# Fitting a minibinder to the acidic loops of a YtkA-like domain

How can a small helical protein grip flexible-looking loops rich in aspartate and glutamate? Water solvates these carboxylates well, so a binder must repay the cost of displacing it while also accommodating the methionines and backbone groups nearby. This is the problem posed by our target, a YtkA-like domain-containing protein from Hyphomicrobiales.

Target sequence: MTKSLLRLAAALGVFALGAGNARAAINDYAFELVNAQIKTGSGVIGVRLVHRQDGKPVEGAVIFATRLDMAPDDMESMTGAIEPAQSPGPGLYRFKVDLTDEGRWRISIAAKIQGETGTLQGRLIVQATP

Starting minibinder, 79 residues: PWWKKAANIDPQEIARQFLRNGRRLLREAAEGDESAERRLEKRLREFFEFLREYGPENFSEEDLEDIREFFEELERYLQ

In silico complex, binder last:
């Protein structure tokens, strides 16, 4: 066995320990849809950020990336416009969206949560109706 | 067209998305789903426009065969 293979094994071991700790912390949070269906076209989607254990709203999060696409219907290159809108309160987020086609759309959200390491990623499915 | 807005257009990947979505819609339409039939019609119009823009030289033999198989399946449904 070469020294390169031994170094690979050591690196995997260190990664496994770090991954265990980070996974536990960030998994305490979840995004939830306020509305899972909206009419095709321009609309507003609401999202809650909550603690998984008690459902209470999470303060101190910053959403820094979003994407809207039709990946649930196998059309991941078909994207829609998505922009933040005014938040109605703590742990609540609104997005102005343009759902150009009926079918299933995916909102992908990345956020940093104050006091946590890692990035919270959410993938939520919204139905665009006729 | 929506595929022209992609940052790096890969015609083979776009065609594969059309085929996966189209086959799903065809199965649902064959089961009597009127929404799927309407959506399939729109996707087919878009796919024809796409194939007029990107001729066969843009696709591998495997992708061309997959496209032919899809249209054969569609023709059976329409009969």
């Amino acid at each position: 066995m070469t020294k390169s293979l031994l170094r690979l094994a050591a690196a995997l071991g260190v990664f496994a320990l770090g991954a265990g700790n980070a996974r536990a912390a960030i998994n305490d949070y979840a995004f939830e849809l306020v509305n899972a269906q909206i009419k095709t076209g321009s609309g507003v989607i609401g999202v809650r950020l909550v603690h998984r254990q008690d459902g209470k709203p999470v303060e101190g999060a910053v959403i820094f990336a979003t994407r809207l696409d039709m990946a649930p219907d196998d059309m991941e290159s078909m994207t829609g416009a998505i922009e933040p809108a005014q938040s109605p309160g703590p742990g609540l987020y609104r997005f102005k969206v343009d759902l150009t086609d009926e079918g299933r759309w995916r909102i992908s959200i990345a956020a940093k949560i104050q006091g946590e390491t890692g990035t919270l990623q959410g993938r939520l499915i919204v139905q665009a109706t006729p | 067209p929506w595929w022209k807005k992609a940052a790096n257009i890969d015609p083979q990947e776009i065609a594969r998305q059309f085929l996966r979505n189209g086959r799903r819609l065809l199965r649902e339409a064959a089961e009597g789903d009127e929404s799927a039939e309407r959506r399939l019609e729109k996707r087919l119009r878009e796919f024809f426009e796409f194939l007029r823009e990107y001729g066969p030289e843009n696709f591998s033999e495997e992708d061309l065969e997959d496209i032919r198989e899809f249209f054969e399946e569609l023709e059976r449904y329409l009969q």

Every structure here is predicted, and every change in binding is calculated rather than measured. Mutations are always in the binder, and each mutant is built from and compared with the working design, the best so far.

## Mutant 1: A30R, F48R

Neither Ala30 in helix 1 nor Phe48 in helix 2 makes steady contact with the target. The calculation favors the pair, and this mutant becomes the working design.

Neither arginine makes steady contact either, so direct interactions do not explain the gain. Added positive charge may suit the acidic site from a distance.

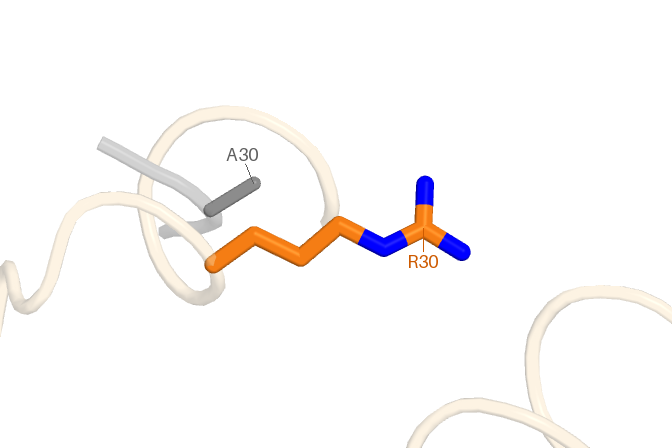
A30R, with no target residue near enough to draw; close-ups show old side chains in gray, new ones in orange and target residues in blue. Here and below, any dashes link polar atoms that lie close in one sampled model; the description keeps to bonds found in a majority of the models.

## Mutant 2: W2Y, S35Y, E46F

Trp2, in the binder's opening loop, rests against target Met75, Ser77 and Met78. On helix 2, Ser35 hydrogen-bonds to target Glu102, and Glu46 lies near the similarly charged target Asp101. Predicted affinity falls sharply, and the mutant is dropped.

Tyr2 meets target Met75, Met78, Thr100 and Asp101, Tyr35 bonds to target Gln127, and Phe46 lies against target Asp101. Covering a carboxylate with aromatic rings may be costly, though no single mutation can be blamed.

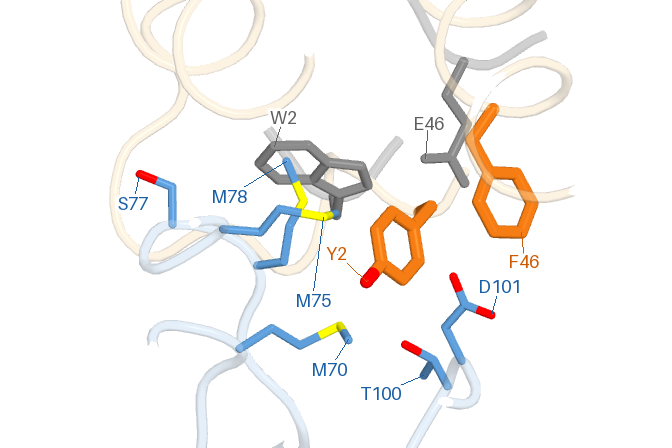
W2Y and E46F beside target Met75, Met78, Thr100 and Asp101.

## Mutant 3: I14S, Q17H, R39K

On helix 1, Ile14 grazes target Ser77. Gln17 nestles against target Met75, Glu76 and Ser77, hydrogen-bonding to the backbone of the last two and to the serine side chain. Arg39 on helix 2 leans on target Glu102. The mutant scores far below the working design and is discarded.

The binder can no longer be placed reliably. Histidine plausibly cannot reproduce the hydrogen-bond geometry of glutamine's amide.

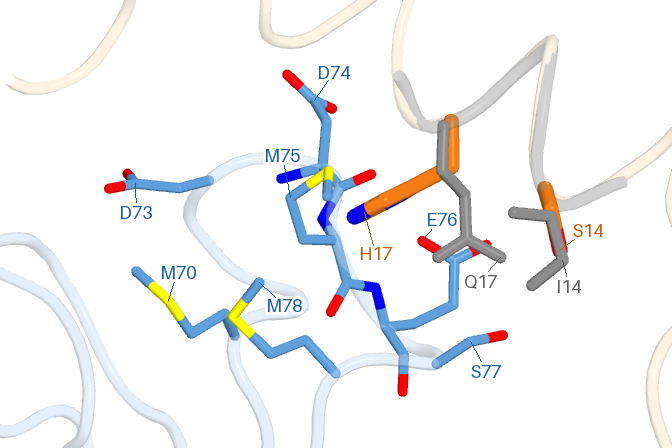
Q17H and I14S laid onto the earlier pose, near target Met75, Glu76 and Ser77.

## Mutant 4: Q17Y, N21K, S35A

Gln17 holds the target backbone at Glu76 and Ser77. One turn along, Asn21 bonds to the backbone of target Asp73 and touches target Met75, while Ser35 bonds to target Glu102. The calculation strongly disfavors this set, which is not kept.

The binder docks differently. Tyr17 lies among the target's methionines and bonds to its Asp101, Lys21 pairs with target Asp73, and Ala35 has no steady partner. These new contacts apparently cannot replace the original fit.

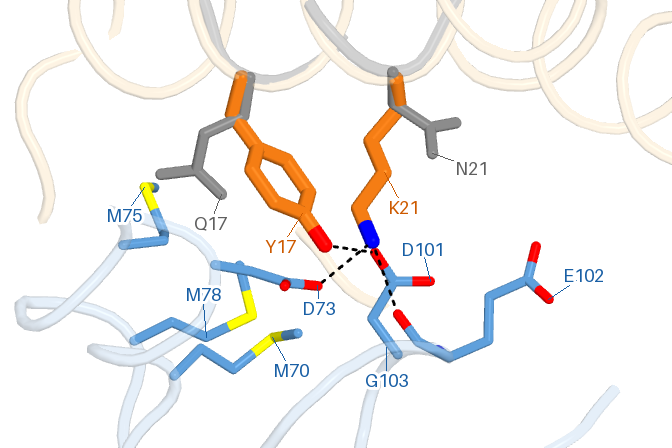
Q17Y and N21K near target Asp73, Met75 and Asp101, with the old binder laid onto the new pose.

## Mutant 5: A6N, R39Q, F59Y

Binder loop residues Ala6 and Phe59 have no steady target partner, and Arg39 rests on target Glu102. Predicted affinity rises, and all three mutations join the working design.

Asn6 brushes target Ser77, Gln39 keeps the contact with target Glu102, and Tyr59 remains uninvolved. Position 39 evidently needs no charge to make that contact, but such small differences leave the gain unexplained.

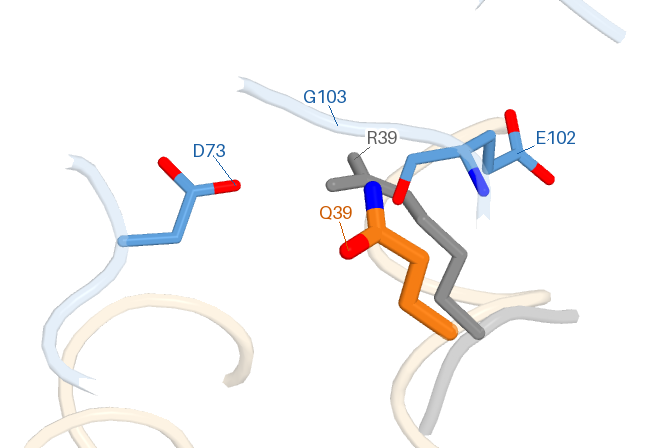
R39Q beside target Asp73, Glu102 and Gly103.

## Mutant 6: W2H, F18D, R24Q

Trp2 and helix 1's Phe18 both press on target Met75. Arg24 forms a salt bridge with target Asp74, although it also lies near target Arg104. The result scores far below the working design, which stays.

No dependable binding mode emerges. A likely cause is the loss of nonpolar cover for the methionine, compounded by a more negative binder facing an acidic loop.

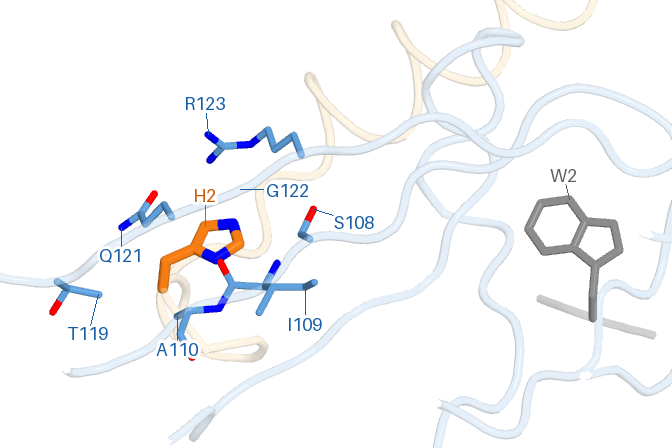
W2H laid onto the earlier pose, with target residues including Ser108, Ile109, Gln121 and Arg123.

## Mutant 7: K5R, R45A, E46D

Lys5 in the opening loop and Arg45 in helix 2 lack steady target contacts, while Glu46 sits near target Asp101. Predicted affinity is essentially unchanged, so the working design is retained.

None of the new residues engages the target. The shorter Asp46 seems to avoid a repulsion, but any benefit is either small or offset by the other mutations.

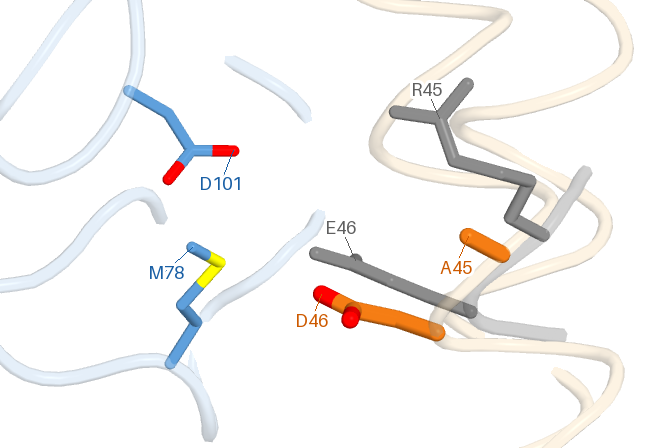
E46D and R45A with target Met78 and Asp101.

## Mutant 8: I14L, Q17V

Ile14 lightly touches target Ser77, beside Gln17's hydrogen bonds to target Glu76 and Ser77. This pair is heavily disfavored by the calculation and set aside.

The binder's placement becomes uncertain. Valine's side chain cannot form hydrogen bonds and suits helices poorly, making it the likelier culprit, although Leu14 is not tested alone.

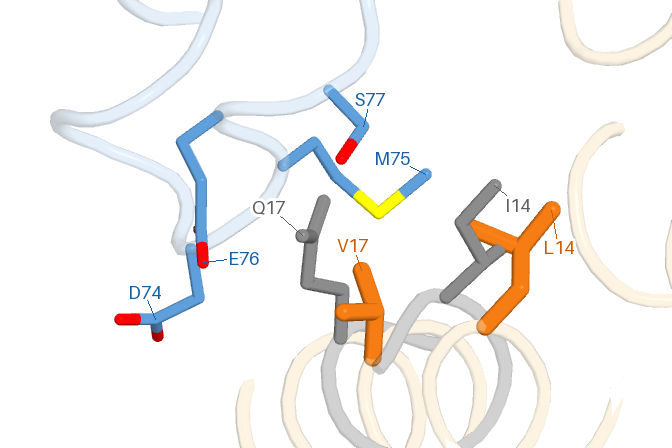
Q17V and I14L near target Met75, Glu76 and Ser77.

## Mutant 9: N6Q, Q17E

Asn6 skims target Ser77, and Gln17 bonds to the same stretch of loop. A large fall in predicted affinity follows, and neither mutation is kept.

Gln6 gains a bond to the backbone of target Ser77, and Glu17 retains the modelled hydrogen bonds. Target Glu76, however, loses its salt bridge with binder Arg20, as well as its unfavorable proximity to binder Glu13. The added acid may disturb the local charge pairing, or the longer Gln6 may fit poorly.

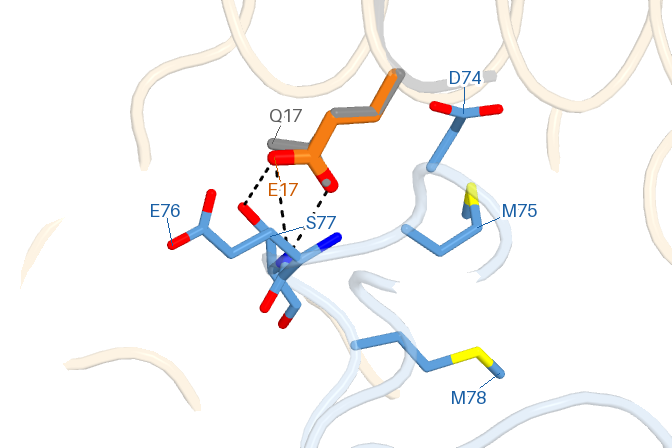
Q17E beside target Met75, Glu76 and Ser77.

## Mutant 10: Q17E, E41R

The loop-binding Gln17 again becomes glutamate, now alongside a change at Glu41, a helix 2 residue without a steady target partner. The mutant scores about level with the working design and does not replace it.

Glu17 keeps the hydrogen bonds, Ile14 settles against target Ser77, and Arg20 again loses its salt bridge. Arg41 finds no partner. Q17E is therefore tolerable in some settings: either E41R compensates for its charge, or N6Q causes much of the previous loss.

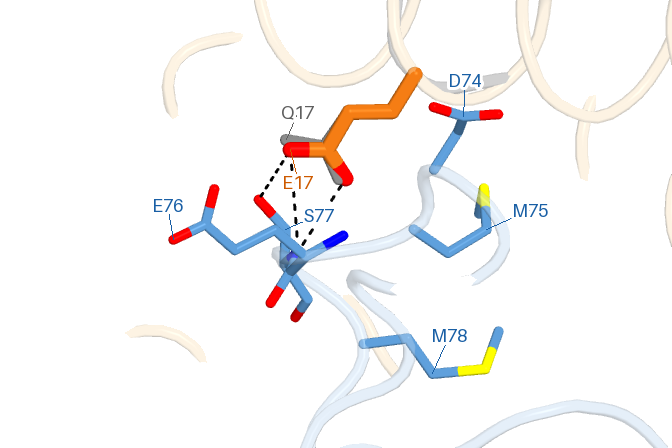
Q17E with the target loop from Asp74 to Met78.

## Mutant 11: I14V, R43V

Ile14 just reaches target Ser77. Arg43 on helix 2 lies against target Met78 and forms a salt bridge with target Asp101. Predicted affinity drops steeply, leaving the working design in place.

The model finds no trustworthy pose. Valine has neither arginine's reach nor its charge, so R43V probably matters more than the conservative I14V.

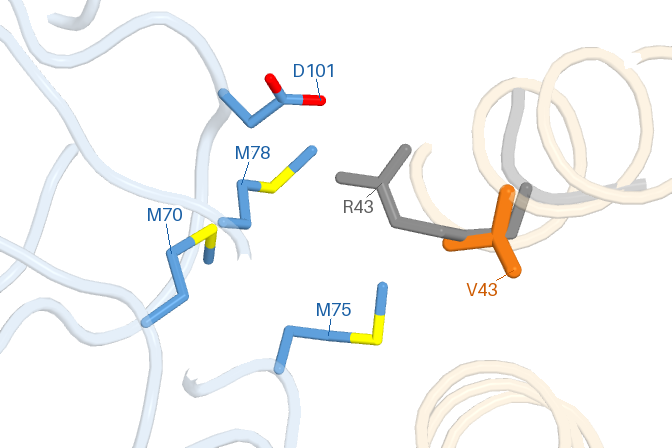
R43V laid onto the earlier pose, near target Met75, Met78 and Asp101.

## Mutant 12: R38V, K42M, R43I

Along helix 2, Arg38 pairs with target Glu102, while Lys42 and Arg43 pair with target Asp101. The calculation strongly disfavors the mutant, and it is discarded.

The binder moves to another surface, with Val38 and Met42 around target Gln114 and Ile43 against target Val62 and Phe64. This suggests that the basic side chains together help select the acidic site.

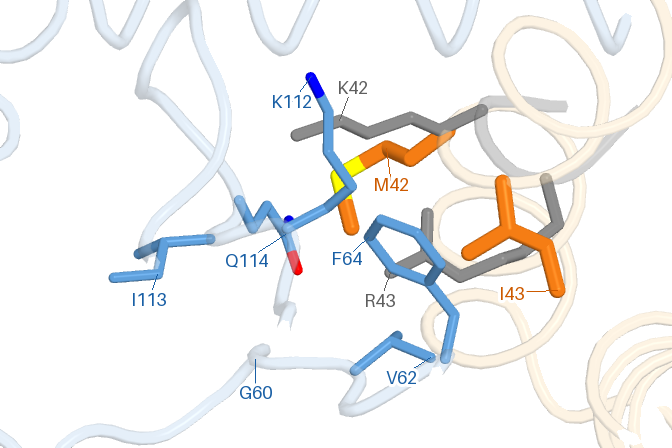
K42M and R43I near target Val62, Phe64, Lys112 and Gln114, with the old binder laid onto the new pose.

## Mutant 13: Q39R, R48F

Both mutations restore starting residues. Gln39 touches target Glu102, and Arg48 has no steady target contact. The double reversion scores far below the working design, so Gln39 and Arg48 stay.

Arg39 still touches target Glu102 and Phe48 remains unengaged, so the contacts offer no explanation. At least one of these positions matters, but this mutant cannot tell us which.

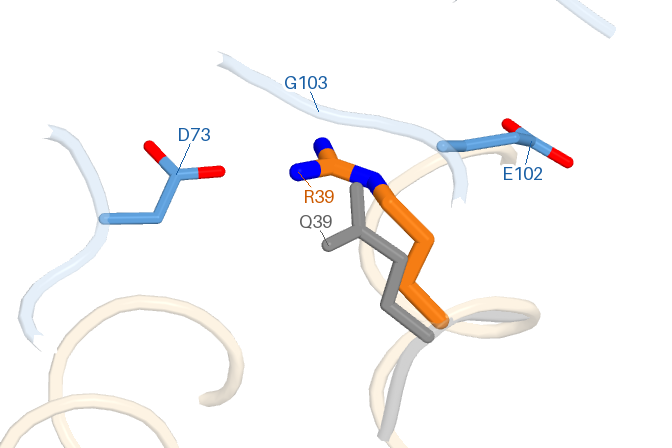
Q39R beside target Asp73, Glu102 and Gly103.

## Mutant 14: E13H, S35L

Glu13 on helix 1 sits near another acid, target Glu76, and Ser35 hydrogen-bonds to target Glu102. Predicted affinity falls, and the pair is not adopted.

His13 now bonds to target Glu76, Leu35 only grazes target Glu102 and Pro130, and Gln39 shifts to bond with the backbone of target Glu102. Losing the serine hydroxyl may outweigh the relief from repulsion.

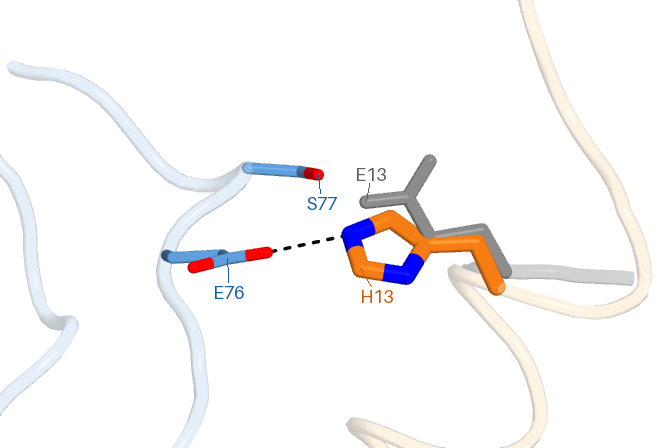
E13H beside target Glu76 and Ser77.

## Mutant 15: N6S, N21M

Asn6 brushes target Ser77, while Asn21 bonds to the backbone of target Asp73 and contacts target Met75. The calculation disfavors this mutant by a wide margin, and the working design stands.

Ser6 has no steady contact. Met21 still meets target Met75 but loses the hydrogen bond, which hints that nonpolar contact alone is insufficient here. The change at position 6 may also contribute.

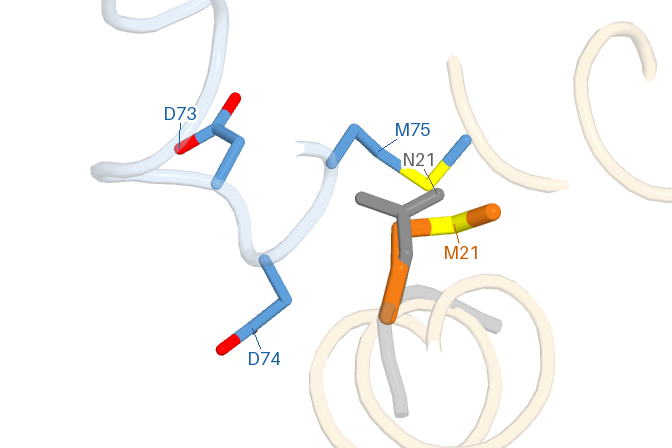
N21M beside target Asp73, Asp74 and Met75.

## Mutant 16: E13D, R20W, R38I

Glu13 lies near target Glu76. Arg20 forms a salt bridge with that same acid and rests on target Asp74, and Arg38 pairs with target Glu102. Predicted affinity falls a long way, and the mutations are dropped.

No reliable complex is predicted, plausibly because both helices lose a salt bridge at once.

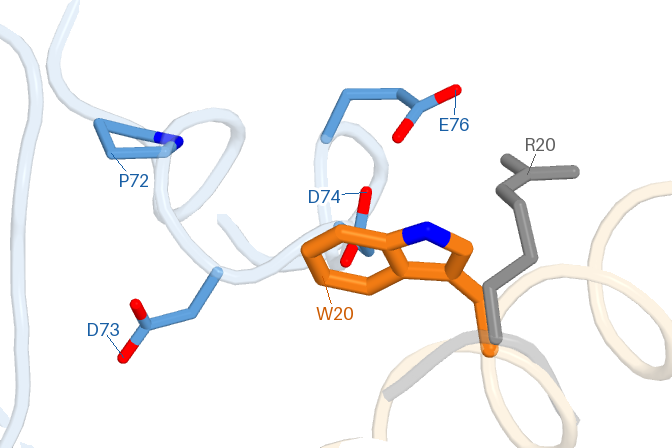
R20W laid onto the earlier pose, near target Pro72, Asp73, Asp74 and Glu76.

## The final design and what the target wants

The best design is mutant 5, carrying A6N, A30R, R39Q, F48R and F59Y. It scores far above the start, and its interface is predicted with confidence.

Final sequence: PWWKKNANIDPQEIARQFLRNGRRLLREAREGDESAERQLEKRLREFREFLREYGPENYSEEDLEDIREFFEELERYLQ

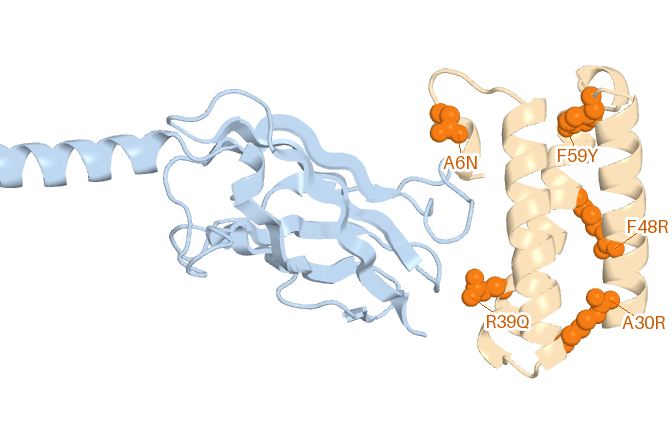
The final complex, with the target pale blue, the binder pale orange and side chains that differ from the start as orange spheres.

Because mutations come in groups, preferences at single positions remain inferences. The predictions favor amides at binder positions 17 and 21 that bond to the target backbone at Asp73, Glu76 and Ser77, with the binder's aromatic Trp2 and Phe18 covering target Met75. Glutamate at 17 is tolerated in one combination.

Around this center, they favor long basic side chains: Arg20 for target Glu76, Arg24 for target Asp74, Arg38 for target Glu102, and Lys42 and Arg43 for target Asp101. The binder's neutral, polar Ser35 and Gln39 also meet target Glu102.

The predictions argue against trading these amides and salt bridges for hydrophobic residues, or stripping the aromatic cover. The computed gains come from preserving that core while changing positions at its edge or away from it, including a pair that adds positive charge.